Student: The target is a Rieske 2Fe-2S domain-containing protein from the Terrabacteria group.

Target sequence: MSTDAAAPATTGHVVCPVSELPPGTRRVVSVGDTQIGVFNVAGEFYALRNRCPHKGGALCEGPITGTTLPTSNRTYTYGRSGEIVRCAWHGWEFEIATGVAIVDPRIRTKSYPVTVDDDQVVVHL

Starting minibinder: MILRFKEFVIVIDPDGGMFVYTRSAETAERVKRLIQRLLKKAKLIRVEQFDEDNFKVEFDISAYLNQ

Tutor: All structures and binding effects here are computed predictions, not experimental findings.

Student: The first candidate puts tyrosine in place of Phe8 and leucine in place of Arg23, both in binder loops. Phe8's backbone hydrogen-bonds to the target's Arg106, while Arg23 grazes its Pro105 and Arg106. Does this affect binding?

Tutor: It seems to: predicted binding improves, and both changes stay. Tyr8 keeps the backbone bond, and Leu23 packs against the target's Arg106 and Arg108, though binder Asp53 loses its salt bridge to Arg108. Leucine plausibly suits the arginines' hydrocarbon stems better than another positive charge does.

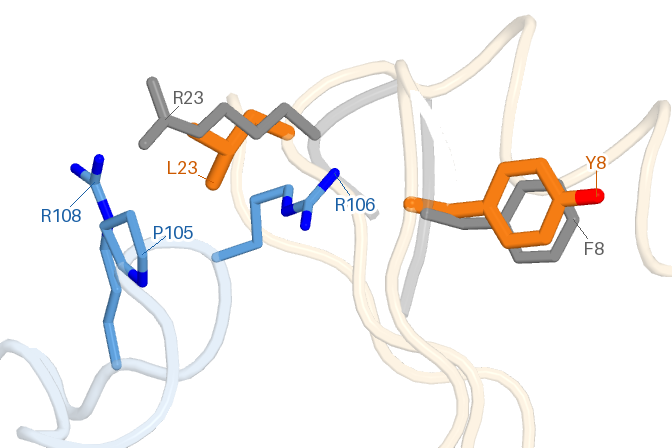
Leu23 and Tyr8 near target Pro105, Arg106 and Arg108, with old side chains gray, new ones orange and target residues blue. Dashes in these pictures mark polar contacts in a single prediction; some don't hold up in repeat predictions, and the text doesn't count them.

Student: Next come serine in place of Gly17 and leucine in place of Phe50, both on strands. Gly17 has no steady contact, and Phe50 rests on the target's Pro53. Would the complex be more or less stable?

Tutor: More stable, by prediction, so both are carried forward. Ser17 brushes the target's Lys55, and Leu50 still covers Pro53. Binder Asp51 now packs on Lys110, and binder Asn54 bonds to Arg106's backbone. The sheet may settle more snugly, but neither change can be credited alone.

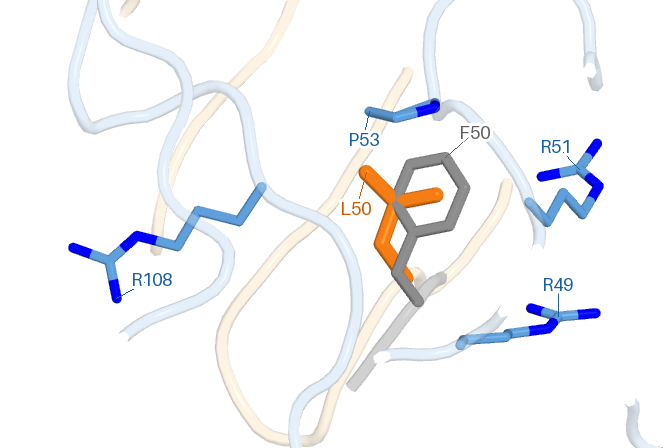
Leucine in place of Phe50, with target Arg51, Pro53 and Arg108.

Student: Take lysine in place of loop residue Glu7, which grazes the target's Arg106, and threonine in place of strand residue Val9, which packs on its Asp104, Arg106 and Ile107. Better or worse than the best design so far?

Tutor: Neither; predicted binding looks about equal, so they are not kept. Lys7 remains peripheral. Thr9 hydrogen-bonds to Asp104 and Arg106 but loses Ile107, so polar gains may offset lost packing.

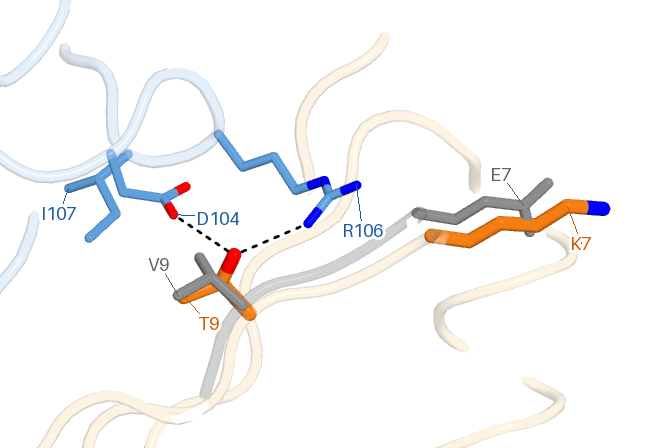
Thr9 and Lys7 with target Asp104, Arg106 and Ile107.

Student: Would you expect proline in place of Leu23 and leucine in place of strand residue Asn54 to help? Both old residues pack on the target's Arg108; Leu23 also leans on Arg106, whose backbone Asn54 bonds to.

Tutor: No, they should hinder engagement. Pro23 has no steady contact, and Leu54 retains the packing without the hydrogen bond. Binder Lys6 also loses its bond to Arg106. A looser hold on that arginine is the likely cost.

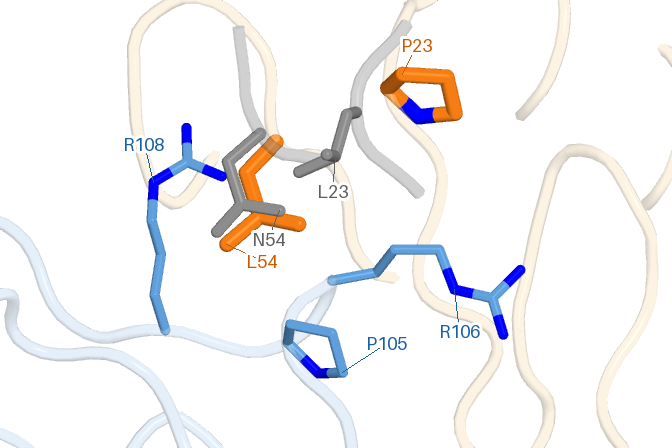
Leu54 and Pro23 with target Pro105, Arg106 and Arg108.

Student: How does a candidate fare with tryptophan in place of loop residue Phe5 and arginine in place of Asn54? Both currently hydrogen-bond to the target's Arg106, Phe5 through its own backbone.

Tutor: It is predicted to fare far worse, with no reliable binding arrangement. Arg54 would bring positive charge beside the target's arginines, though the bulky tryptophan could also be responsible.

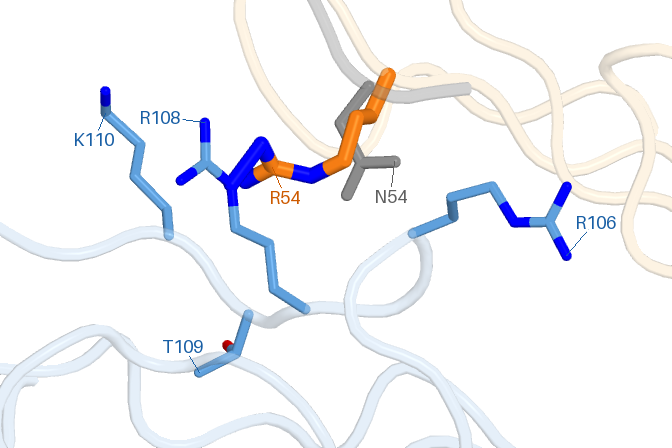
Arginine in place of Asn54, with target Arg106, Arg108 and Lys110.

Student: Consider tryptophan in place of Asp13 and glycine in place of Phe19, on binder strands. Asp13 hydrogen-bonds to the target's His54 and forms a salt bridge with Lys55; Phe19 packs on both. Weaker or stronger?

Tutor: Much weaker, most likely. Trp13 bonds to His54 and packs on His54, Lys55 and the target's Trp92, but the salt bridge is gone and Gly19 makes no steady contact. The new ring apparently cannot repay those losses, and glycine may also destabilize the strand.

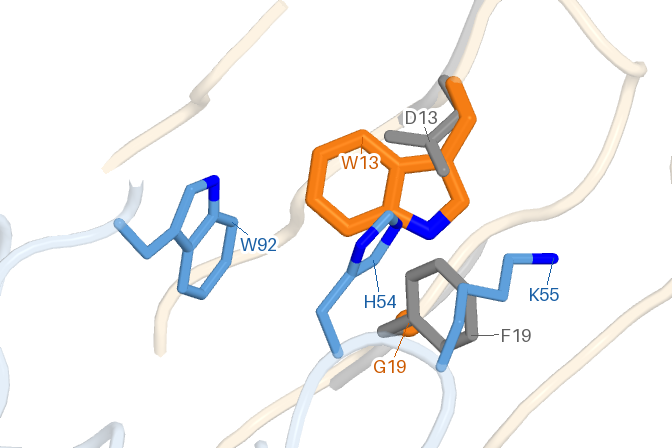
Trp13 and Gly19 with target His54, Lys55 and Trp92.

Student: Tell me whether glutamates in place of strand residues Arg4 and Lys56 affect binding. Arg4 pairs with the target's Asp104 and bonds to Val103's backbone; Lys56 bonds to the backbone of its Pro53 and His54.

Tutor: They seem to: predicted binding weakens sharply, and no dependable complex emerges. Glutamate cannot donate hydrogen bonds to backbone carbonyls, and at position 4 it would probably repel Asp104.

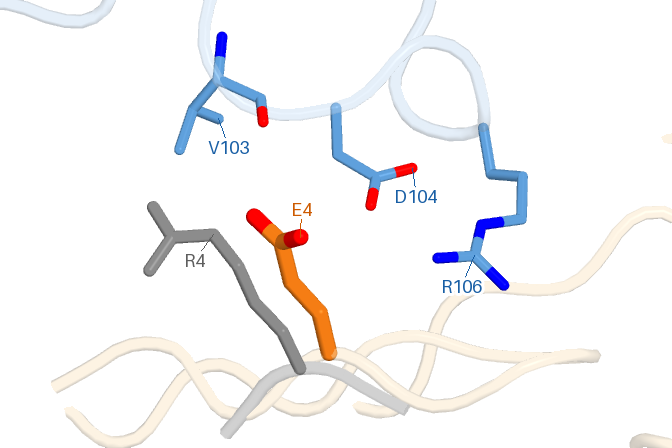
Glutamate in place of Arg4, with target Val103, Asp104 and Arg106.

Student: Suppose lysine goes in place of Asp13, the partner of the target's His54 and Lys55, and glutamate in place of Asn54, which holds its Arg106 and Arg108. More or less stable?

Tutor: Far less stable in the prediction, which cannot place the binder with confidence. Lys13 would face the like-charged Lys55, and Glu54 lacks the amide that probably bonds to Arg106's backbone.

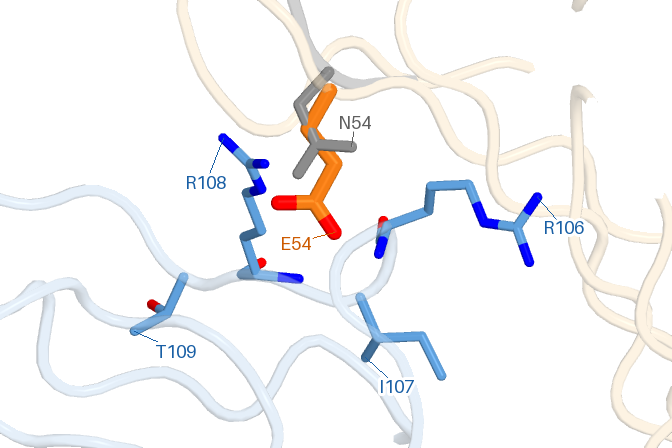
Glutamate in place of Asn54, overlaid on the earlier pose, with target Arg106, Ile107 and Arg108.

Student: What about tyrosine in place of Phe5, whose backbone bonds to the target's Arg106, and alanine in place of Leu23, which lies against Arg106 and Arg108? Better or worse?

Tutor: Predicted binding is much worse. Neither new residue holds a steady contact, and binder Tyr8 and Asn54 lose their bonds to Arg106 too. Alanine may be too short to support that arginine, although Tyr5 could share the blame.

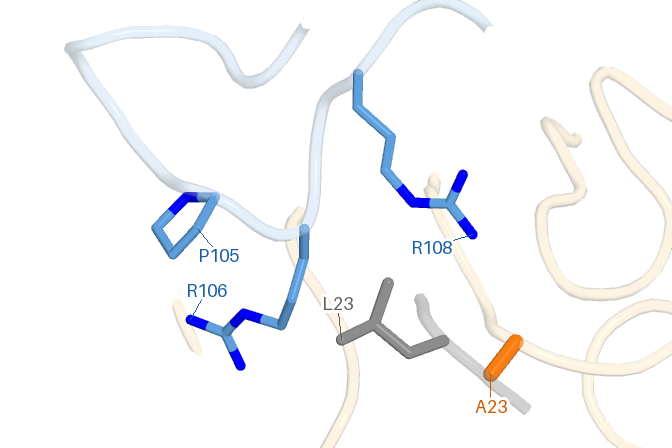
Alanine in place of Leu23, with target Pro105, Arg106 and Arg108.

Student: Would isoleucine in place of Val11 and leucine in place of Tyr21 help? Both old residues sit on strands and touch the target's Trp92. Tyr21 also packs on Pro53, Arg106 and Ile107, and bonds to Pro53's backbone.

Tutor: No, they should hinder engagement badly; no trustworthy arrangement is found. Leucine lacks the hydroxyl and broad ring that seem to link these target segments, and Ile11 might add crowding.

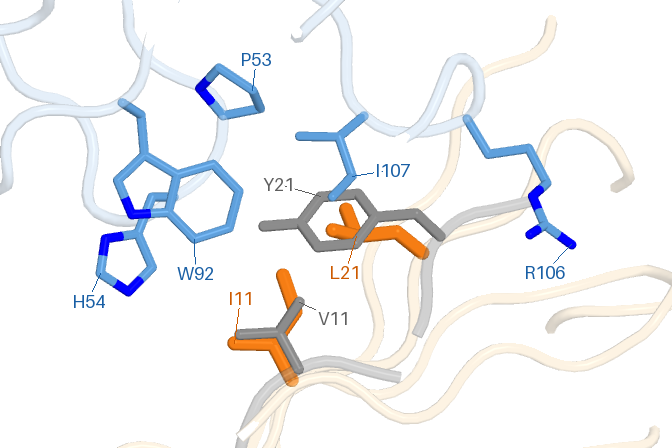
Leu21 and Ile11 with target Pro53, Trp92, Arg106 and Ile107.

Student: How does the binder fare with arginine in place of Tyr21, which spans the target's Pro53, Trp92, Arg106 and Ile107, and valine in place of Asn54, which bonds to Arg106?

Tutor: Far worse by prediction, with its position left uncertain. Arginine would push charge into a largely nonpolar spot beside Arg106, and valine has no side-chain hydrogen bond to offer.

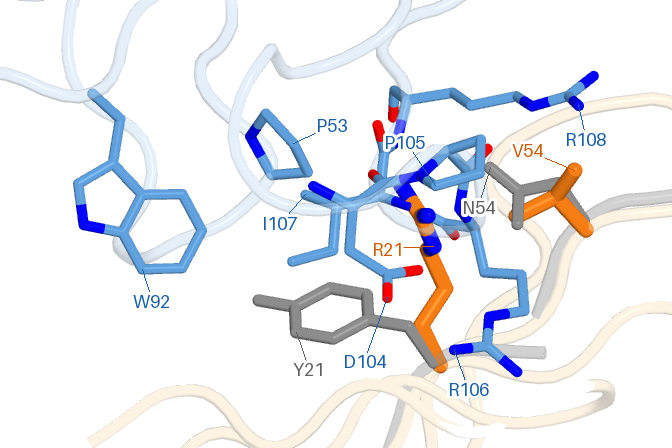
Arg21 and Val54, overlaid on the earlier pose, with target Pro53, Trp92, Arg106 and Arg108.

Student: Now take phenylalanine in place of Tyr8, whose backbone bonds to the target's Arg106, and methionine in place of Leu23, which packs on Arg106 and Arg108. Weaker or stronger?

Tutor: Probably neither; roughly equal, so the best design so far stands. Phe8 keeps the bond, and Met23 packs on both arginines. This suggests Tyr8's hydroxyl is dispensable and another flexible, nonpolar chain can serve at 23.

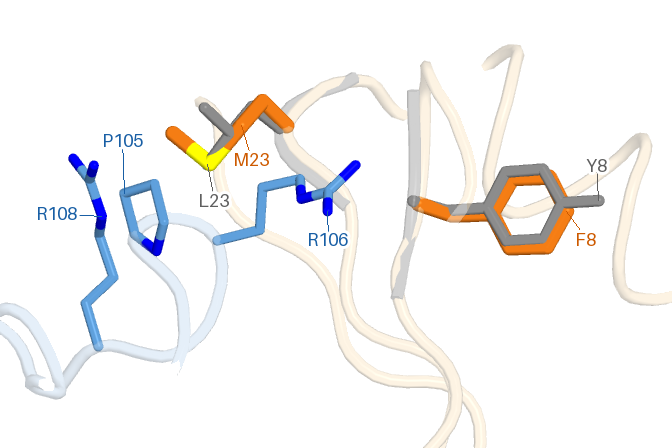
Met23 and Phe8 with target Pro105, Arg106 and Arg108.

Student: Does binding shift with serine in place of loop residue Asp15 and methionine in place of strand residue Glu48? These form salt bridges with the target's Lys55 and Arg51, respectively.

Tutor: It seems to: predicted binding weakens greatly. Ser15 and Met48 only skim those partners. Charge pairing probably matters on this positive surface, though the two losses cannot be separated.

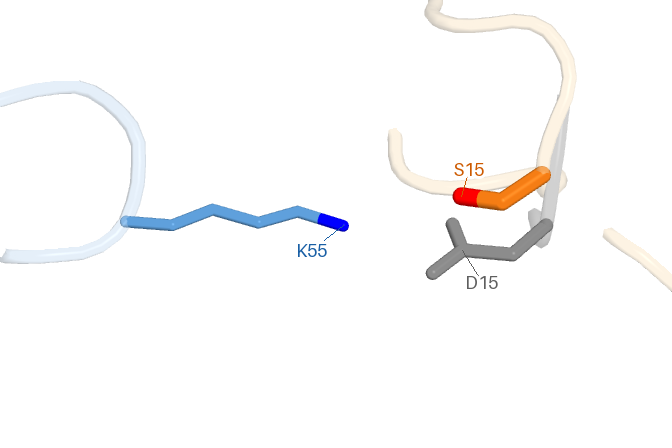
Serine in place of Asp15, with target Lys55.

Student: With phenylalanine in place of Tyr8, bonded by its backbone to the target's Arg106, and tyrosine in place of Leu23, resting on Arg106 and Arg108, would the complex be more or less stable?

Tutor: Less stable, as modelled. Phe8 keeps its bond. Tyr23 packs on the target's Pro105 and Arg106 and bonds to Pro105's backbone, but leaves Arg108. Since the methionine candidate also has Phe8, the drop points to tyrosine, perhaps through that lost packing.

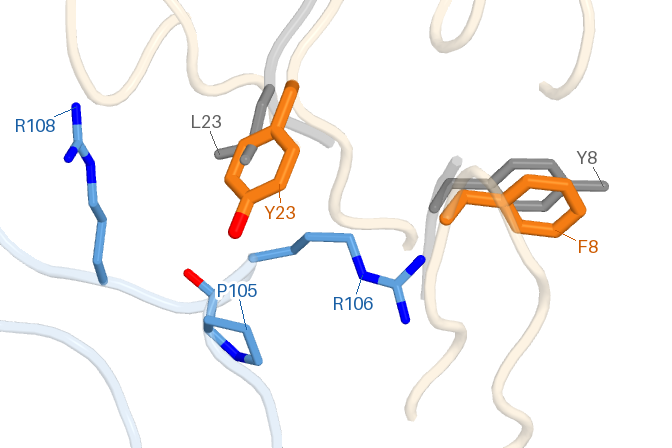
Tyr23 and Phe8 with target Pro105, Arg106 and Arg108.

Student: Consider isoleucine in place of Arg4, which holds the target's Val103 and Asp104, and arginine in place of Leu23, which packs on its Arg106 and Arg108. Better or worse?

Tutor: Far worse, the prediction says. Ile4 loses the salt bridge and hydrogen bond. Arg23 still packs on Arg106 but sits near the like-charged Arg108. Lost attraction and added repulsion may both contribute.

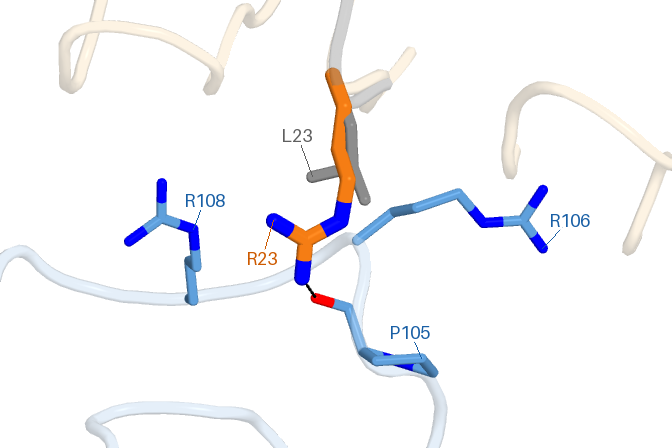
Arginine in place of Leu23, with target Pro105, Arg106 and Arg108.

Student: Would glutamine in place of Glu7, which just reaches the target's Arg106, help alongside arginine in place of Tyr21, which packs among Pro53, Trp92, Arg106 and Ile107?

Tutor: No, engagement should suffer severely, and no credible complex is predicted. Position 7 accepts lysine in an earlier candidate, so losing the tyrosine is the likelier cause.

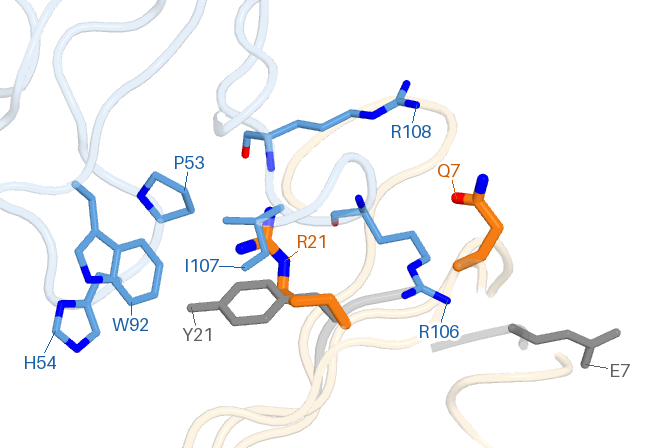
Arg21 and Gln7, overlaid on the earlier pose, with target Pro53, Trp92, Arg106 and Ile107.

Student: How do alanine in place of Val9 and tyrosine in place of Leu23 fare? Val9 packs on the target's Asp104, Arg106 and Ile107, and Leu23 on Arg106 and Arg108.

Tutor: Far worse in the model. Ala9 hardly reaches the target, Tyr23 again trades Arg108 for Pro105, and binder Tyr21 slips off Trp92. Alanine probably leaves a gap without threonine's compensating hydrogen bonds.

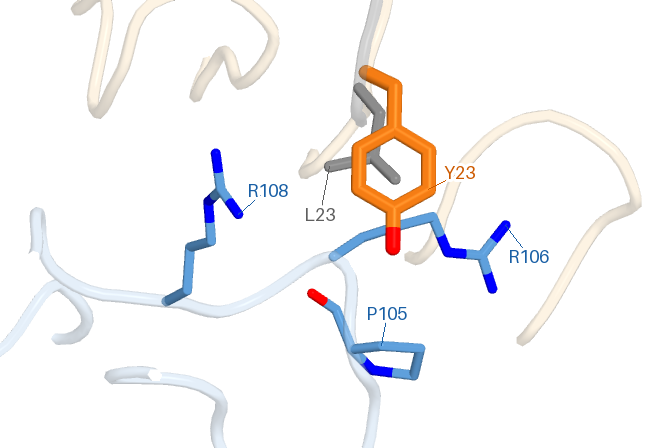
Tyrosine in place of Leu23, with target Pro105, Arg106 and Arg108.

Student: Would binding be weaker or stronger with glutamine in place of Phe19, which covers the target's His54 and Lys55, and aspartate in place of Asn54, which bonds to Arg106's backbone?

Tutor: Much weaker, most likely, with no convincing placement. Glutamine gives up the aromatic surface, and aspartate, despite a charge suited to nearby arginines, cannot donate asparagine's hydrogen bond.

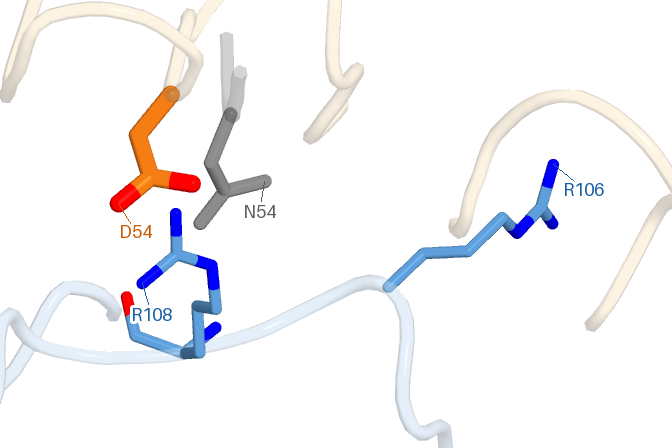
Aspartate in place of Asn54, with target Arg106 and Arg108.

Student: Which design is best overall, and what does this target want?

Tutor: The second candidate, carrying Tyr8, Ser17, Leu23 and Leu50, is predicted to bind far better than the start.

Final sequence: MILRFKEYVIVIDPDGSMFVYTLSAETAERVKRLIQRLLKKAKLIRVEQLDEDNFKVEFDISAYLNQ

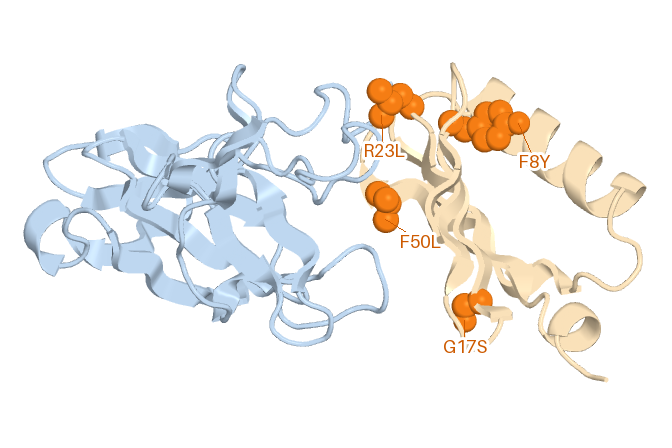
The final complex, with the target pale blue, the binder pale orange and changed side chains as orange spheres.

Tutor: The predictions favor a nonpolar center: binder Tyr21 against the target's Pro53, Trp92 and Ile107, flanked by Val9, Val11, Phe19 and Leu50. They favor leucine or methionine at 23 across the target's Arg106 and Arg108, with Arg106 also held by the backbone of binder residues 5, 6 and 8 and by Asn54's amide.

Around that center, they favor matched charges: binder Asp13 and Asp15 for the target's Lys55, Glu48 for Arg51, Asp51 for Lys110, and Arg4 for Asp104. Binder Lys56 supplies hydrogen bonds to the target's backbone.

They disfavor reversing or removing those charges, replacing Tyr21, Phe19 or Asn54, and putting small, aromatic or positive residues at 23. Because the changes come in pairs, most of these single-position preferences remain inferences.